Q: The target is a MarR family transcriptional regulator: MIKLKRVYLDAEEEDGFRILVDRLWPRGISKEKAHLDLWLKEIAPSNEARKAFDHVPERFASFAKKYQQELSFEEEKTRAVSELTQLMKEHPVITFVYGAKNEHQNHAVVLKEFIEKEVYK

The starting nanobody, numbered sequentially along its chain, is: QWQLVESGGGLVQAGGSLRLSCTASGFTFRNSVMGWYRQTAGNEREWVAFITIDGSPDYADSVEGRFTISRDNAKNTVYLQMNSLKPEDTAVYYCAARISFRFDPGGLIYWGQGTPVTVSS

In silico complex, binder last:
Amino acid sequence: MIKLKRVYLDAEEEDGFRILVDRLWPRGISKEKAHLDLWLKEIAPSNEARKAFDHVPERFASFAKKYQQELSFEEEKTRAVSELTQLMKEHPVITFVYGAKNEHQNHAVVLKEFIEKEVYK
Amino acid sequence: QWQLVESGGGLVQAGGSLRLSCTASGFTFRNSVMGWYRQTAGNEREWVAFITIDGSPDYADSVEGRFTISRDNAKNTVYLQMNSLKPEDTAVYYCAARISFRFDPGGLIYWGQGTPVTVSS
Repeated sequence: MIKLKRVYLDAEEEDGFRILVDRLWPRGISKEKAHLDLWLKEIAPSNEARKAFDHVPERFASFAKKYQQELSFEEEKTRAVSELTQLMKEHPVITFVYGAKNEHQNHAVVLKEFIEKEVYK
Repeated sequence: QWQLVESGGGLVQAGGSLRLSCTASGFTFRNSVMGWYRQTAGNEREWVAFITIDGSPDYADSVEGRFTISRDNAKNTVYLQMNSLKPEDTAVYYCAARISFRFDPGGLIYWGQGTPVTVSS
């Protein structure tokens, strides 16, 4: 089971294994407060994709395409996906932790959908 | 051994059309994400299009509306129909596959040798 949660919300036992999927450390939060089990920055969108999106809602569709392309065709990301899927076998619940304010239009949503639809289980 | 072989490139006048084909052998084609990239001399490969396992296509902004990616799983072939060609579409076009496996779910990336396309004005 894959859950999504903003890093700024309190960690809960029900979150299971908590993975930060941002490339950059989220502003204004300590490692102690974040309660992360893993920071998997290699799975995060490229700096190019992140900067081009810049959280502009009208750009989300183009961003999602770019990120999906990166997840499929960049070796760093395919290796990160393999690591993530191995963790999914070991942990019944995994939470993708992210910093973005928009809970519906962010890279963690794209990643969850990719893992569910495009990855052999 | 696993192979991707592109065909259909050539010389065409601006405004014309070409259809590229990429035939796969040695792996389970229906379980792959397929894509097309292009490269001009001295530049990095540029993403053009991909098509998901279930047949959902996506395109780079520069080609959307002019190019169509499709797949025929019975023939282990992906196509790129290129219409309304422009001189800036001149490049070597590469077929790519990301194949997700039970024991490597992030997958392996395979590239074809490339097929040259020249669009003259």

A: All structures and binding outcomes here are computed predictions, not experimental measurements.

Q: The first step changes the binder from I to N at position 53 in CDR2 and I to R at position 109 in CDR3. I53 contacts target E118, and I109 lies against target F73, E74, E75 and T78. What happens?

A: The pair is predicted to be very damaging, with no reliable binding pose, so the start remains the incumbent. Nonpolar packing may matter here despite the nearby acidic residues.

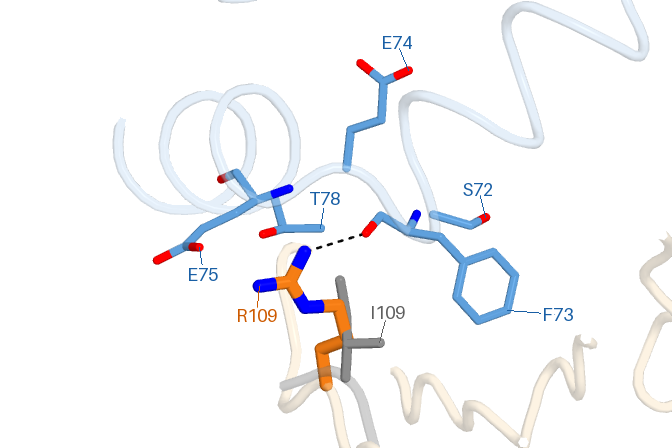
I to R at position 109 near target F73, E74, E75 and T78, with the old side chain gray, the new orange and target residues blue. Each close-up shows one of several predicted models, with close polar atoms joined by dashes; the text goes by what most predictions agree on, which may be fewer bonds.

Q: What about F to I at position 50 and D to N at position 58, both in CDR2? F50 rests on target Q68 and Q69, and D58 on target K65.

A: This is a better predicted binder and becomes the incumbent. I50 packs against target Q69 and F73, while N58 hydrogen-bonds to target Q68 and the K65 backbone. Those gains plausibly outweigh contacts lost elsewhere, including with target Y120, though neither replacement earns sole credit.

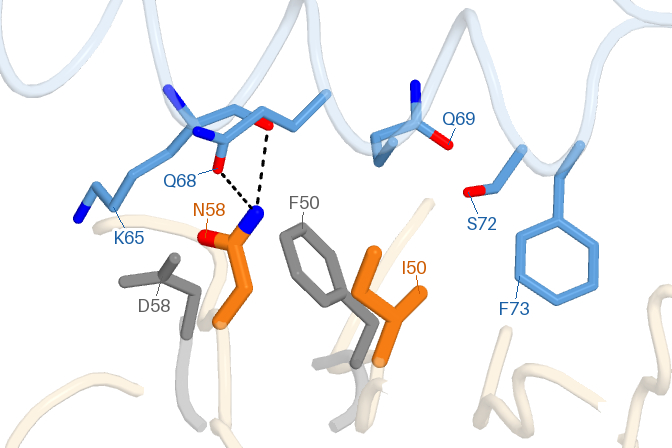
F to I at position 50 and D to N at position 58, with target K65, Q68, Q69 and F73.

Q: Next come R to S at position 30 in CDR1 and A to W at position 97 in CDR3. R30 has no lasting target contact, and A97 grazes target F73. The result?

A: The variant is superior by the score and takes over. Neither position gains contacts, so there is no direct explanation. The effect may be indirect: binder R98 gains a salt bridge to target E118, and binder D54 no longer sits near that like charge.

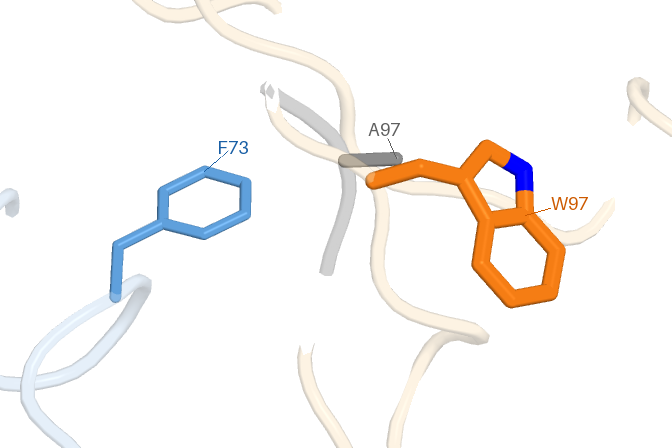
A to W at position 97 beside target F73.

Q: And I to Q at position 50 with R to M at position 102 in CDR3? I50 touches target Q69 and F73. R102 touches target V119 and hydrogen-bonds to the E118 and K121 backbones.

A: Predicted binding is far weaker, and the incumbent stays. No dependable pose emerges. Glutamine may be too polar beside F73, and methionine lacks arginine's hydrogen-bond donors.

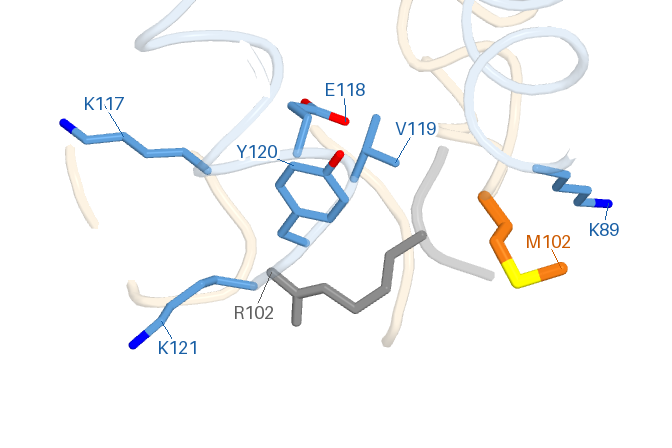
R to M at position 102, overlaid on the earlier pose near target E118, V119 and K121.

Q: How about S to R at position 100 and G to S at position 106, both in CDR3? S100 hydrogen-bonds to target E118, and the G106 backbone to target S82.

A: This step is predicted to be advantageous, and both replacements carry forward. R100 hydrogen-bonds to the backbone of target K117 and K121. S106 only brushes target S82, against which binder F101 now packs. Arginine's reach may help, as may a shift in the loop.

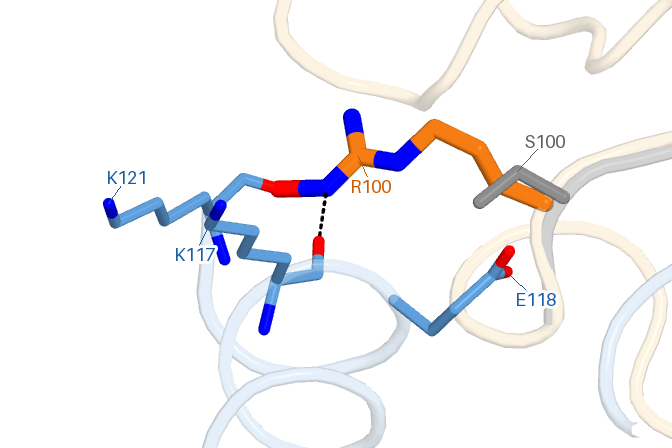
S to R at position 100 with target K117, E118 and K121.

Q: What of R to Y at position 100 and R to Y at position 102? Between them, these arginines bond to the target backbone at K117, E118 and K121.

A: The result is a much poorer predicted binder that cannot be placed with confidence, so both arginines stay. Rigid tyrosines probably cannot reproduce their reach to backbone carbonyls.

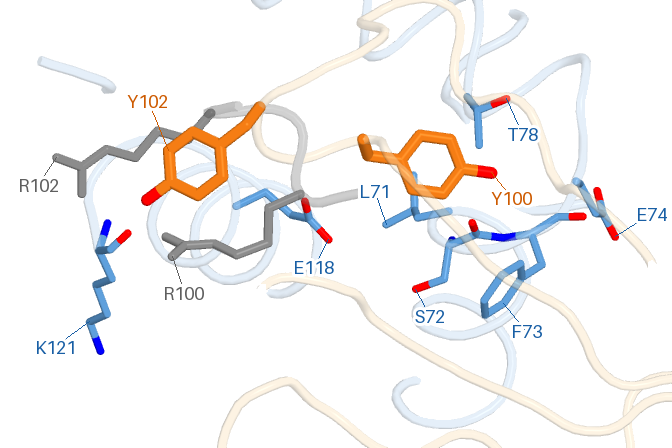
R to Y at positions 100 and 102, overlaid on the earlier pose with target F73, E118 and K121.

Q: Take S to K at position 56 in CDR2 and R to S at position 100. S56 has no steady partner, while R100 bonds to target K117 and K121. How does that fare?

A: It is far inferior by the score and is dropped, with no trustworthy pose. Losing the arginine's bonds may contribute, but earlier incumbents carry S100, so the added lysine or the changed loop context may also matter.

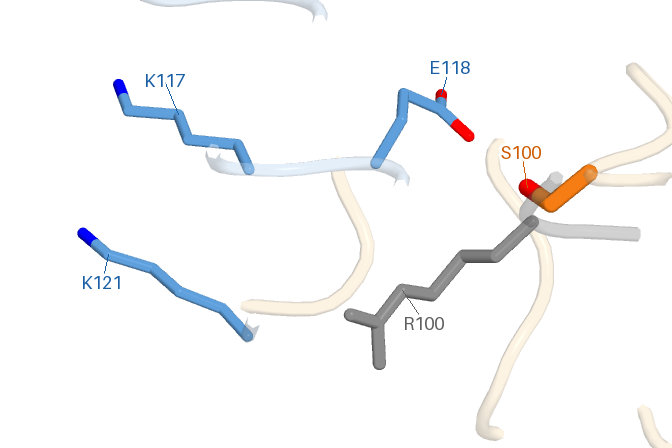
R to S at position 100, overlaid on the earlier pose with target K117, E118 and K121.

Q: What follows from A to W at position 96 and P to H at position 105, in CDR3? A96 sits against target F73, and the P105 backbone bonds to target S82.

A: The variant is predicted to bind much more weakly, leaving the incumbent in place. Its pose is uncertain. Tryptophan could crowd F73, and losing proline could loosen the loop.

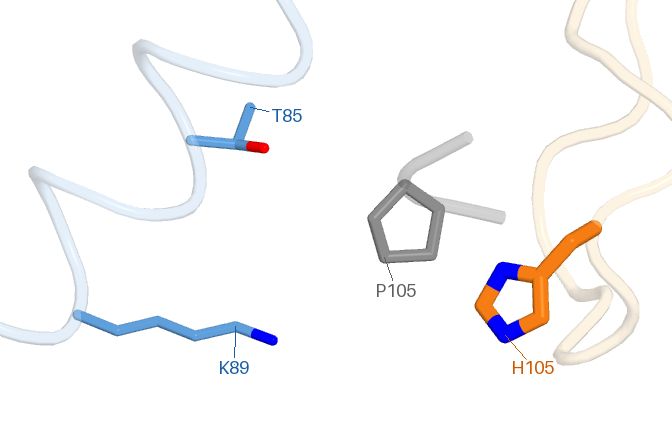
P to H at position 105, overlaid on the earlier pose near target T85 and K89.

Q: And G to W at position 35 in CDR1 with R to Q at position 102? G35 skims target F73, while R102 engages target E118, V119 and K121.

A: These are predicted to be highly damaging, and neither is kept. No convincing complex forms. There may be no room for tryptophan, and glutamine is shorter than arginine and uncharged.

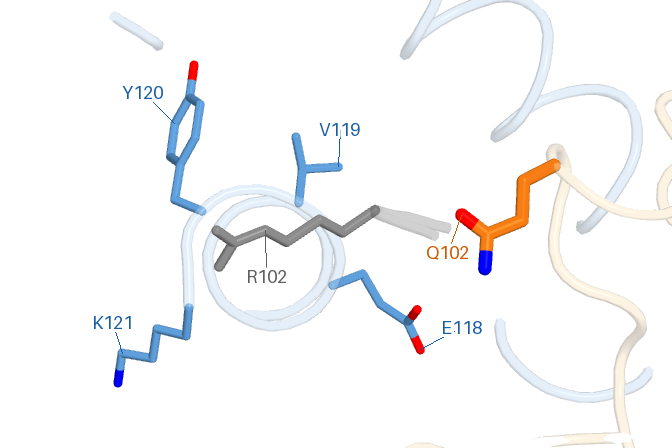
R to Q at position 102, overlaid on the earlier pose with target E118, V119 and K121.

Q: How do I to V at position 50 and R to W at position 98 in CDR3 compare? I50 meets target Q69 and F73. R98 bonds to the target S72 backbone and pairs with E118.

A: They make a far poorer predicted binder, without a settled pose, and the incumbent holds. Tryptophan cannot form the salt bridge, and the smaller valine may leave a gap.

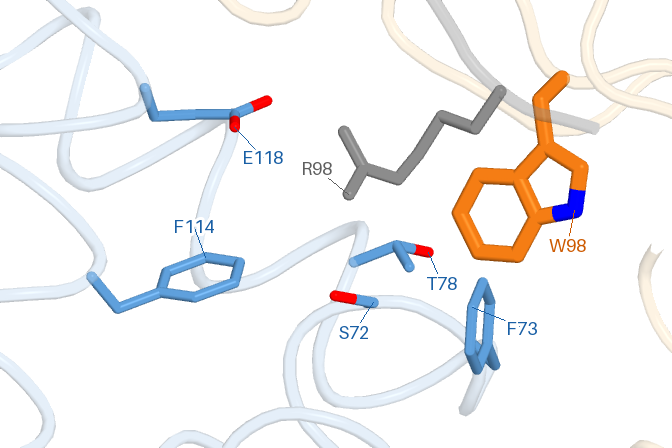
R to W at position 98 among target S72, F73, F114 and E118.

Q: Suppose R to Y at position 100 comes with S to R at position 106. R100 bonds to target K117 and K121, and S106 lightly touches target S82. What then?

A: Modelled binding is much weaker, so the pair is set aside. With no reliable pose the cause is unclear, though both variants carrying Y100 fare badly, consistent with a cost to losing arginine's bonds.

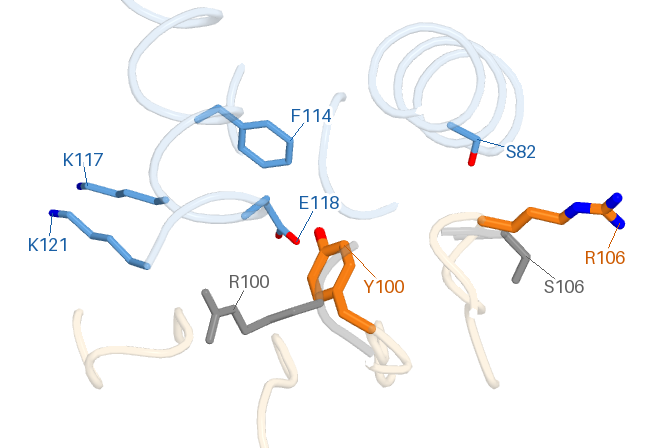
R to Y at position 100 and S to R at position 106, overlaid on the earlier pose with target S82, K117 and K121.

Q: What about D to I at position 54 in CDR2 and S to Y at position 106? D54 forms a salt bridge with target K117, and S106 grazes target S82.

A: This step is greatly inferior by the score and is discarded. Its placement is unresolved. Isoleucine forfeits the charge pair, and tyrosine may be too bulky.

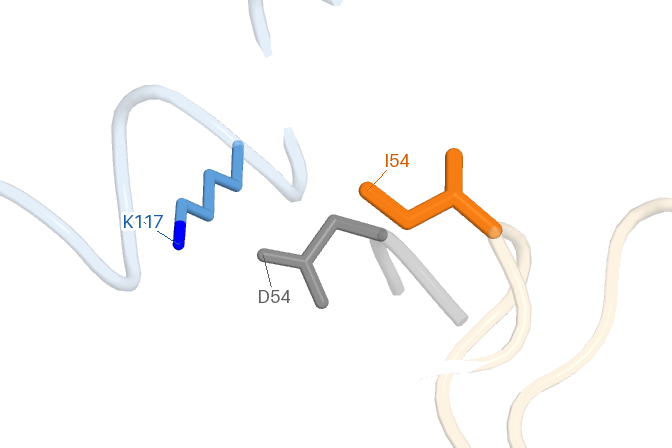
D to I at position 54, overlaid on the earlier pose beside target K117.

Q: And Y to L at position 59 in CDR2 with I to F at position 109? The Y59 backbone bonds to target K65, and I109 nestles against target F73 and T78.

A: The pair is predicted to be severely damaging, and the incumbent continues. No clear pose appears. Leucine could keep a backbone bond, so crowding by phenylalanine is a plausible but unproven cause.

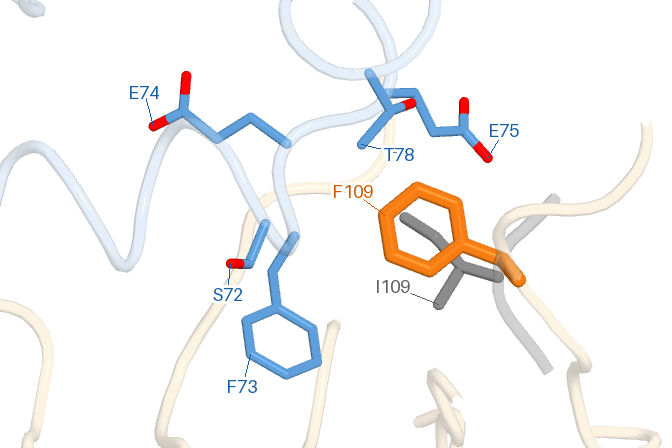
I to F at position 109 near target F73, E74, E75 and T78.

Q: What of F to L at position 101 in CDR3 and S to G at position 106? F101 packs among target T78, V81, S82, F114 and E118, while S106 brushes S82.

A: The variant is predicted to bind far more weakly and is not adopted. L101 holds no steady contact, G106 only skims the target, and binder R102 loses its contacts with target E118 and V119. Since earlier incumbents carry G106, the lost aromatic anchor is the likelier cause.

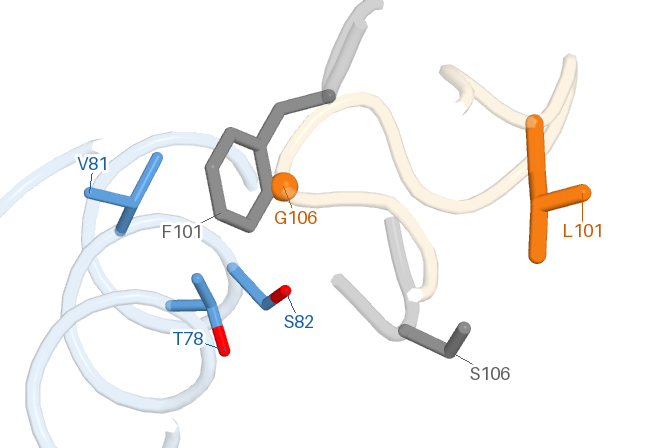
F to L at position 101 and S to G at position 106 near target T78, V81 and S82, with the old binder overlaid on the new pose.

Q: How about I to T at position 50 and I to V at position 109? Both isoleucines touch target F73, with I50 also on Q69 and I109 on T78.

A: This is a much poorer predicted binder, lacking a credible pose, and the incumbent stands. Smaller side chains probably cover F73 less well.

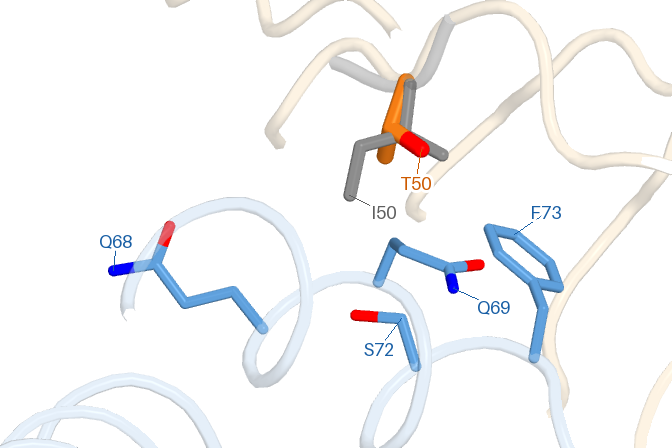
I to T at position 50, overlaid on the earlier pose with target Q68, Q69 and F73.

Q: Which design is best overall?

A: The incumbent carrying S30, I50, N58, W97, R100 and S106 is a far better predicted binder than the start, with a confidently modelled interface: QWQLVESGGGLVQAGGSLRLSCTASGFTFSNSVMGWYRQTAGNEREWVAIITIDGSPNYADSVEGRFTISRDNAKNTVYLQMNSLKPEDTAVYYCAWRIRFRFDPSGLIYWGQGTPVTVSS

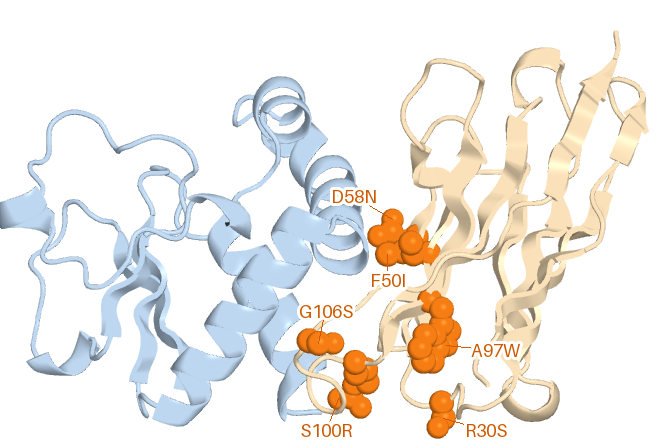
The whole final complex, with the target pale blue, the binder pale orange and side chains that differ from the start as orange spheres.

Q: What does this target want from a binder?

A: The predictions favor snug nonpolar packing around target F73, from binder V33, Y37, I50, A96 and I109, and an aromatic F101 against target T78, V81 and F114. They also favor binder arginines at 98, 100 and 102, reaching target E118 and the nearby backbone. Binder N58 supplies an amide for target K65 and Q68, while acidic D54 pairs with target K117, and binder D61 and E64 with target K65.

They disfavor shrinking the isoleucines at 50 and 109 or making them polar, removing the F101 ring or those arginines, and adding bulk at binder positions 35, 96, 106 or 109. Because every step pairs two replacements, each single-position preference remains an inference.